The target is a rhodanese domain-containing protein from Pseudomonadota.

Target sequence: MELSFEERVAEAKAQVSAVSPHEASQTRQSNPEVLFIDPRDAESIEKTTGIIPGALNVALSTLSSEEDNALPNELADRTRSIIAACQGGPMGALAAYALKKRGYENVRFMDGGTQAWLEAGFETVR

Starting minibinder sequence: SLWEELEEFFSEEELERFERKLEERAKDPEERERARREVLRLLREYPDEFSPGEAMEIIIEFMEEP

Modelled complex:
Amino acid sequence: MELSFEERVAEAKAQVSAVSPHEASQTRQSNPEVLFIDPRDAESIEKTTGIIPGALNVALSTLSSEEDNALPNELADRTRSIIAACQGGPMGALAAYALKKRGYENVRFMDGGTQAWLEAGFETVR
Amino acid sequence: SLWEELEEFFSEEELERFERKLEERAKDPEERERARREVLRLLREYPDEFSPGEAMEIIIEFMEEP
Repeated sequence: MELSFEERVAEAKAQVSAVSPHEASQTRQSNPEVLFIDPRDAESIEKTTGIIPGALNVALSTLSSEEDNALPNELADRTRSIIAACQGGPMGALAAYALKKRGYENVRFMDGGTQAWLEAGFETVR
Repeated sequence: SLWEELEEFFSEEELERFERKLEERAKDPEERERARREVLRLLREYPDEFSPGEAMEIIIEFMEEP
């Protein structure tokens, strides 16, 4: 384990763009093809904030895996616009960076995560 | 002990799941102990950032694969 949590998150954030909850909502209104992903485990989603409607729950370990068949079909198109969102932002940044390292060039993370999404007045589902 | 400190944040069932994942990811007991300390550190230093389950998942992801 060469890097601390803080160093890993900082590296990810230096490589991928952030969007606010309002920017993320606006992006989906403008481009219905955008895919929201949530890298949390299902239990954490259920116990805390829930998940953004329509988001794909896909584990960070799956996104970080080098195995070719690990990714779901929704991620087959590497040109697809993707926004990663977790509860508070750090896991979303890590997820977006993991995808960027796999060749996805249109990935961003939602700053403040699903907590900020709810505070902005948007809804989640469980 | 670290187990007792972790029980501050986790149920016994959650800790058993965490321990199973640690043994799957690392054979070196020192590496597993470091991971436990990192989970505690994250939960104590960033109590408003993520849940105990998320801290476990993040640290498991940072460990070297066997």

All structures and outcomes here come from computation, not from laboratory measurement.

The first candidate carries P66R. Pro66 ends the binder chain and has no lasting contact with the target. The candidate is predicted to bind more tightly and becomes the working design. Arg66 makes no lasting contact either, so the interface does not explain the gain.

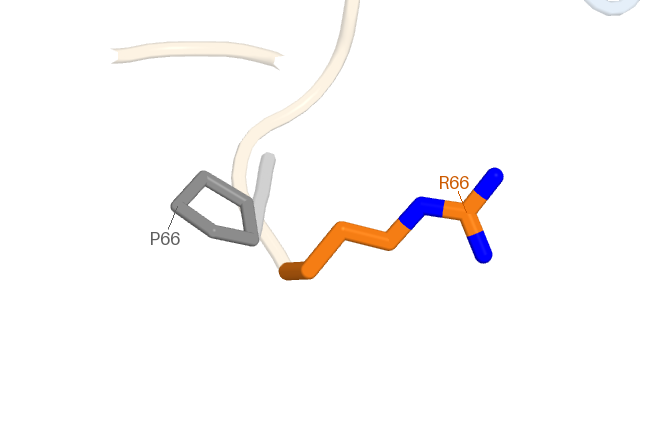
P66R, with the old side chain in gray and the new in orange; target residues, blue in these close-ups, are too distant to appear. Each close-up shows one of several predicted models, with close polar atoms joined by dashes; the text follows the consensus of the predictions, so the two can differ.

F62D replaces a ring on binder helix 4 that rests against the target's Met1, Phe5 and Arg8. Binding is predicted to be weaker. The binder can no longer be placed reliably, probably because a small, charged aspartate cannot cover this largely nonpolar patch.

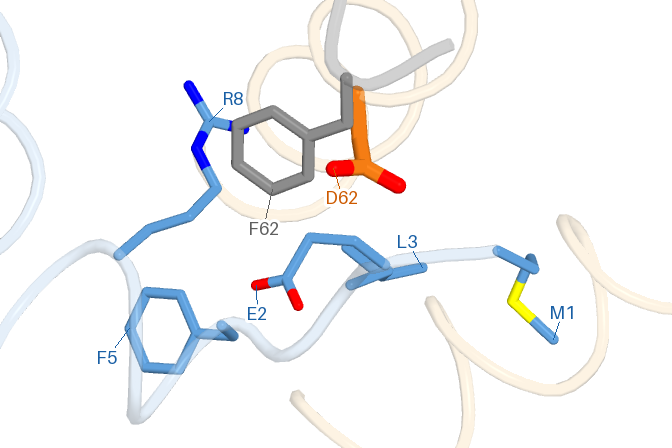
F62D with target Met1, Glu2, Leu3, Phe5 and Arg8.

F50Y+E54R alters two binder residues. Loop residue Phe50 touches target Phe5 and Met91, while Glu54 on helix 4 lies against target Arg40, Asp41 and Met91 and hydrogen-bonds to Ser44 and the Asp41 backbone. This candidate is predicted to bind much more weakly, and its position is uncertain. An added hydroxyl in a nonpolar spot or disrupted hydrogen bonds could be responsible; the mutations cannot be separated.

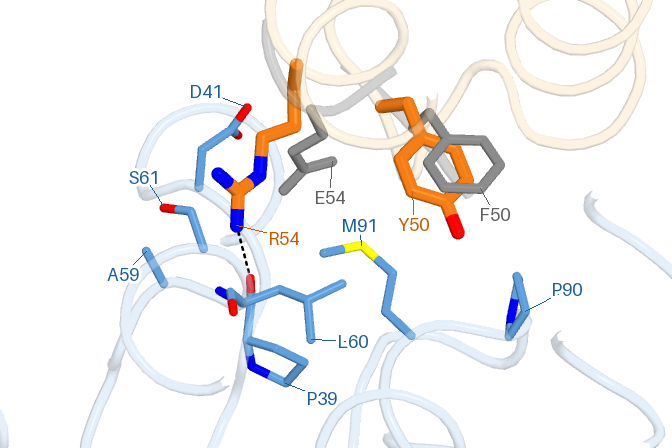
F50Y+E54R with target residues including Asp41, Leu60, Pro90 and Met91.

R41E reverses the charge of Arg41 on binder helix 3, which forms a salt bridge with target Glu6. The prediction is weaker binding. No dependable arrangement emerges, plausibly because an attraction has become a repulsion.

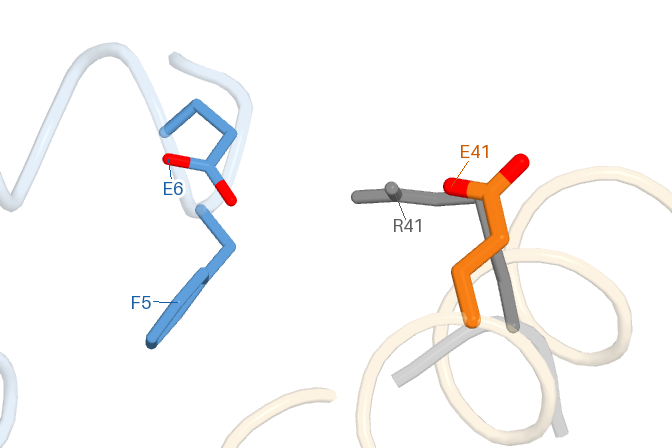
R41E with target Phe5 and Glu6.

E49Q changes binder loop residue Glu49, which hydrogen-bonds to the target's Gly88 backbone and touches Pro90. It is predicted to bind more weakly. Gln49 only grazes target Gln87, Gly88 and Pro90, and the binder shifts, gaining hydrogen bonds to Gln87 but losing those to Asp41. The carboxylate may be the better acceptor for holding this loop in place.

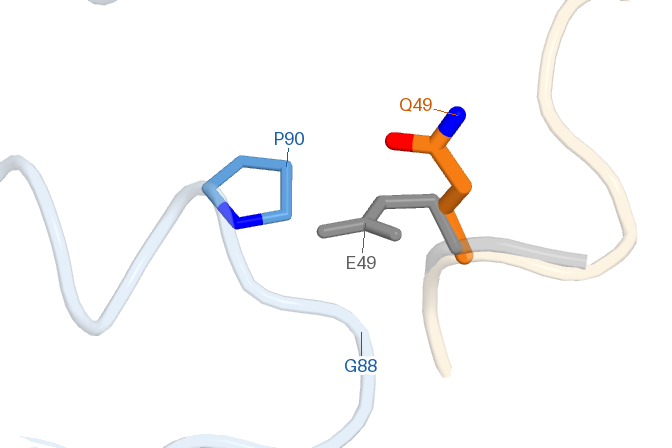
E49Q with target Gly88 and Pro90, the old binder superimposed on the new pose.

D48N affects the neighboring binder residue, Asp48, which just brushes target Thr48 and Gln87. Predicted binding is weaker. Asn48 keeps only a faint contact with Gln87, a difference too small to explain the result.

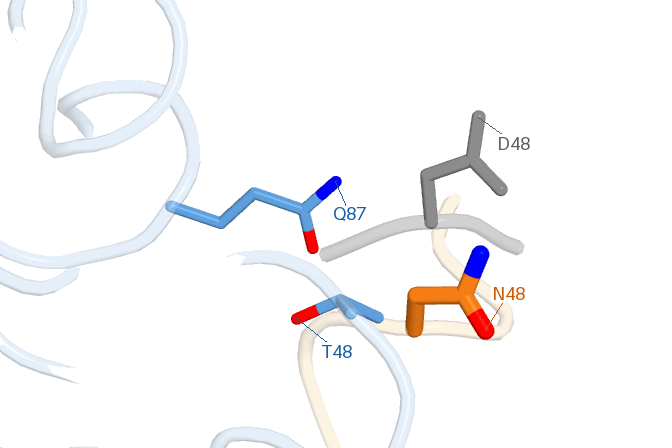
D48N with target Thr48 and Gln87.

D48T puts threonine at the same lightly touching loop position. This candidate too is predicted to bind more weakly. Thr48 has no persistent contact, and the binder moves: its Arg17 gains salt bridges to target Asp41 and Glu43, while its Tyr46 leaves Phe5 and its Phe50 leaves Met91. A branched side chain may disfavor the loop's shape.

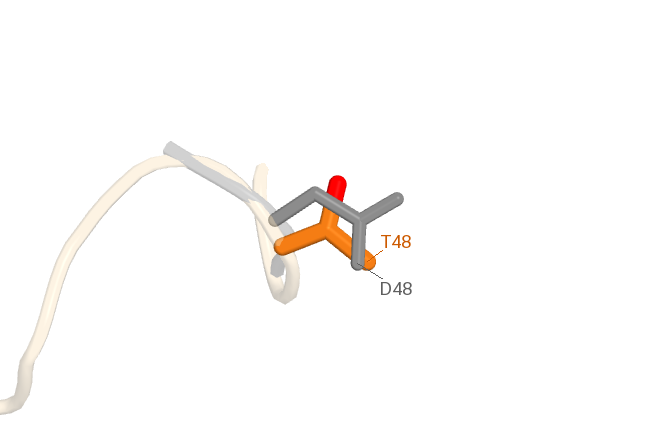
D48T, the old binder superimposed on the new pose, with no target residue near enough to show.

E61V replaces Glu61 on binder helix 4, which lies against target Ser61. The candidate is predicted to bind much more tightly and becomes the working design. Val61 nestles against target Leu60, Ser61 and Ser64. Binder Glu57 now touches Leu60 and hydrogen-bonds to its backbone, and the backbone of binder Asp48 bonds to Gln87. A compact nonpolar group probably suits this uncharged surface better than a carboxylate, letting the helix settle closer.

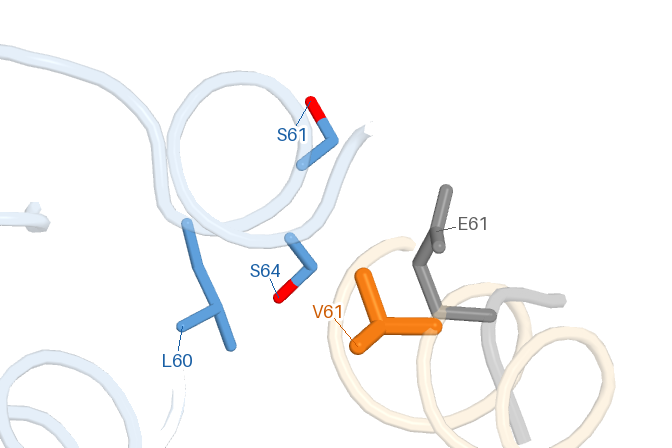
E61V with target Leu60, Ser61 and Ser64.

I59F+F62M changes two residues on binder helix 4. Ile59 touches target Met1; Phe62 touches Phe5, Arg8 and Leu94, with a backbone hydrogen bond to Arg8. Much weaker binding is predicted. Phe59 merely skims Phe5, Met62 keeps Phe5 and Arg8 but misses Leu94, and binder Tyr46 loses Phe5. The nonpolar cluster seems to fit less well, though either mutation could be the cause.

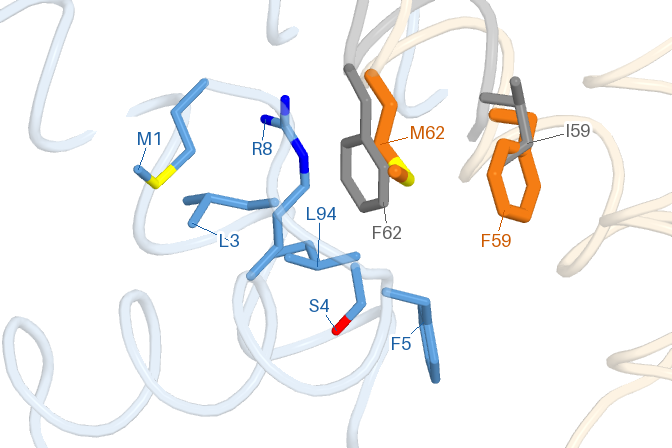
I59F+F62M with target residues including Met1, Phe5, Arg8 and Leu94.

Y46M replaces binder loop residue Tyr46, which leans on target Phe5 and hydrogen-bonds to Glu6. The candidate is predicted to bind about as tightly, and the working design keeps tyrosine. Met46 retains the Phe5 contact without the hydrogen bond, while binder Glu38 and Phe62 pick up target Leu3. Nonpolar contact may matter more here than the hydroxyl.

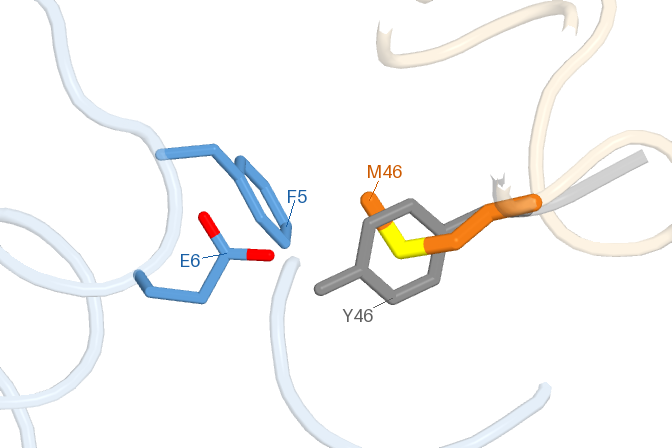
Y46M with target Phe5 and Glu6.

R41E is now made in the working design containing Val61, where binder Arg41 still pairs with target Glu6. Once again, predicted binding is weaker. Glu41 has no stable contact, and the binder shifts, losing the hydrogen bond from its Glu38 to the target's Phe5 backbone. New polar contacts with target Ser61 and Glu2 apparently do not make up for the salt bridge.

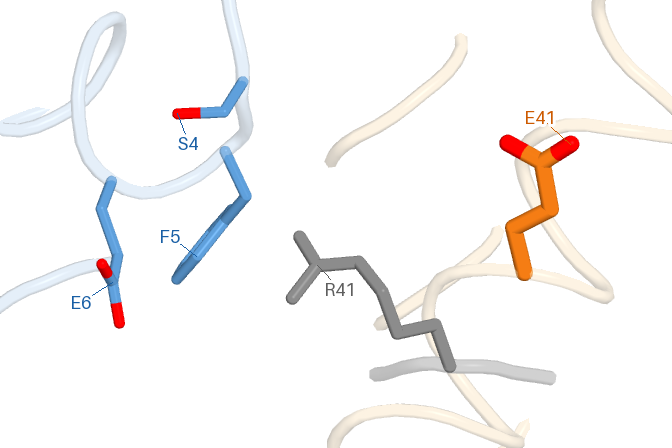
R41E with target Ser4, Phe5 and Glu6.

L42M+D48G changes Leu42 on binder helix 3, which touches target Phe5, and loop residue Asp48, whose backbone hydrogen-bonds to target Gln87. The pair is predicted to bind more tightly and is carried into the working design. Met42 stays on Phe5, Gly48 only brushes target Thr48 and Gln87, and binder Glu38 and Met63 reach target Leu3. Methionine may mold better around Phe5, or glycine may ease the loop as asparagine and threonine could not; neither mutation is tested alone.

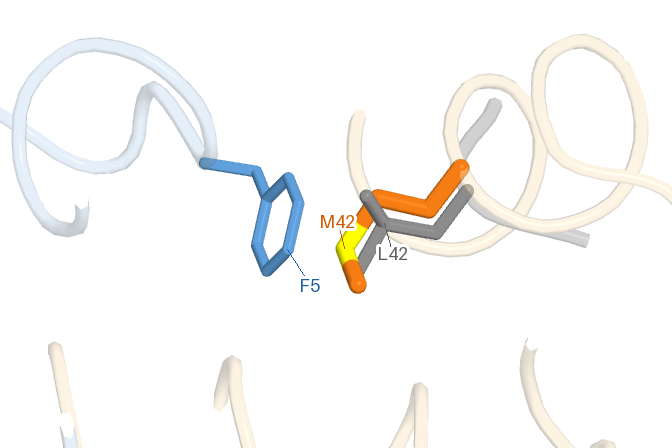
L42M with target Phe5.

E54D shortens binder Glu54, which touches target Arg40, Asp41 and Met91 and hydrogen-bonds to Ser44 and the Asp41 backbone. It is predicted to bind much more weakly. Asp54 keeps most of these interactions, but binder Glu38 and Met63 lose target Leu3, and binder Glu57 loses its bond to the Leu60 backbone. Keeping the local bonds with a shorter side chain may pull helix 4 out of position.

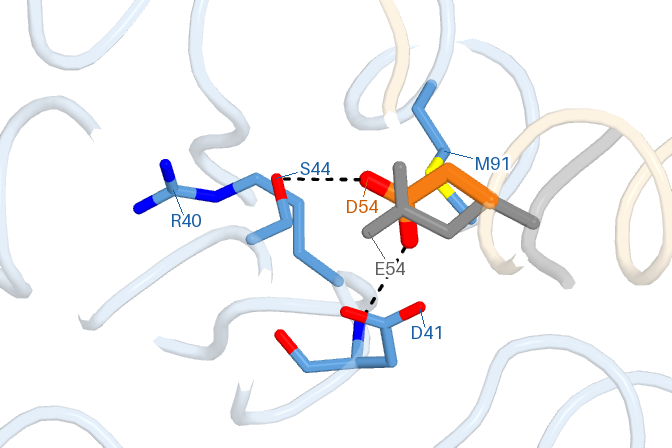
E54D with target Arg40, Asp41, Ser44 and Met91.

E64K reverses a charge late in binder helix 4, where Glu64 has no regular contact with the target. The prediction is much weaker binding. Lys64 has none either, yet binder Val61 loses target Leu60, and binder Glu38 and Met63 lose target Leu3. The effect looks indirect, and the contacts do not reveal its cause.

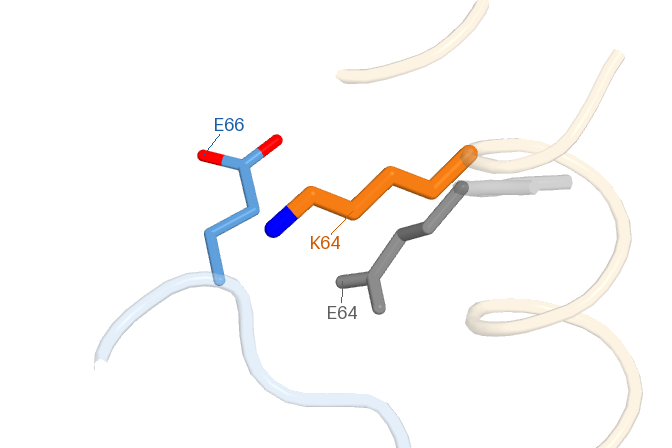
E64K with target Glu66.

E54D+F62M alters binder Glu54, at the target's Arg40, Asp41, Ser44 and Met91, and Phe62, which now spans target Leu3, Phe5, Arg8 and Leu94. This candidate is predicted to bind much more weakly. Asp54 keeps its hydrogen bonds, while Met62 trades Leu3 and Leu94 for Met1 and Ser4, and binder Phe50 loses Met91. E54D alone already brings a large predicted loss, so the share due to F62M is unclear.

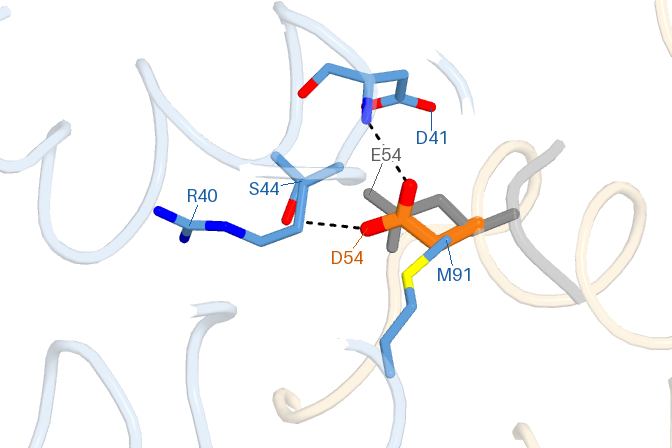
E54D with target Arg40, Asp41, Ser44 and Met91.

F62E puts glutamate in place of the binder ring covering target Leu3, Phe5, Arg8 and Leu94. Predicted binding is much weaker. Of those partners Glu62 keeps only Arg8, and it sits near the like-charged target Glu2. The binder shifts, and its Phe50 leaves Met91. As with aspartate, a charge seems a poor substitute for broad nonpolar contact.

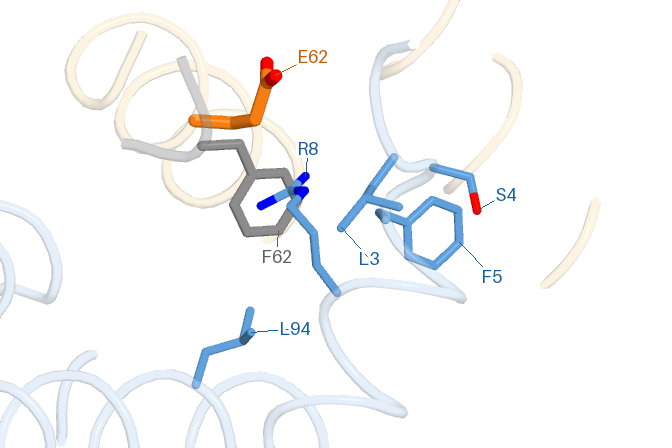
F62E with target Leu3, Ser4, Phe5, Arg8 and Leu94.

The best design overall carries L42M+D48G+E61V+P66R. It is predicted, with a confidently modelled interface, to bind much more tightly than the starting design.

Final sequence: SLWEELEEFFSEEELERFERKLEERAKDPEERERARREVLRMLREYPGEFSPGEAMEIIIVFMEER

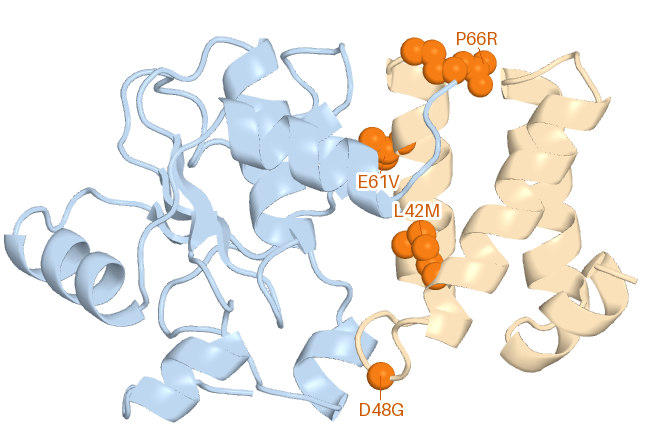
The final complex, with the target in pale blue, the binder in pale orange and the mutated side chains as orange spheres.

Against this target, the predictions favor a nonpolar cluster around its Phe5, extending to Leu3, Met91 and Leu94. The binder supplies this through Met42, Tyr46, Phe50, Ile58, Phe62 and Met63. Position 62 fares best with its aromatic ring, whereas 46 tolerates methionine. A compact nonpolar residue at binder position 61, facing target Leu60, Ser61 and Ser64, gives the largest predicted gain.

Around that core, the predictions favor arginine at binder position 41 to pair with target Glu6, full-length glutamate at 54 to reach target Asp41 and Ser44, and glutamate over glutamine at 49. Binder Glu65 also forms salt bridges with target Arg8 and Lys101, though it is never varied. Glycine at 48 is favored in combination with Met42.

The predictions argue against acidic residues at binder positions 41 and 62, aspartate at 54, asparagine or threonine at 48, and lysine at 64. Positions 64 and 66 show that even residues with no lasting target contact can change predicted binding.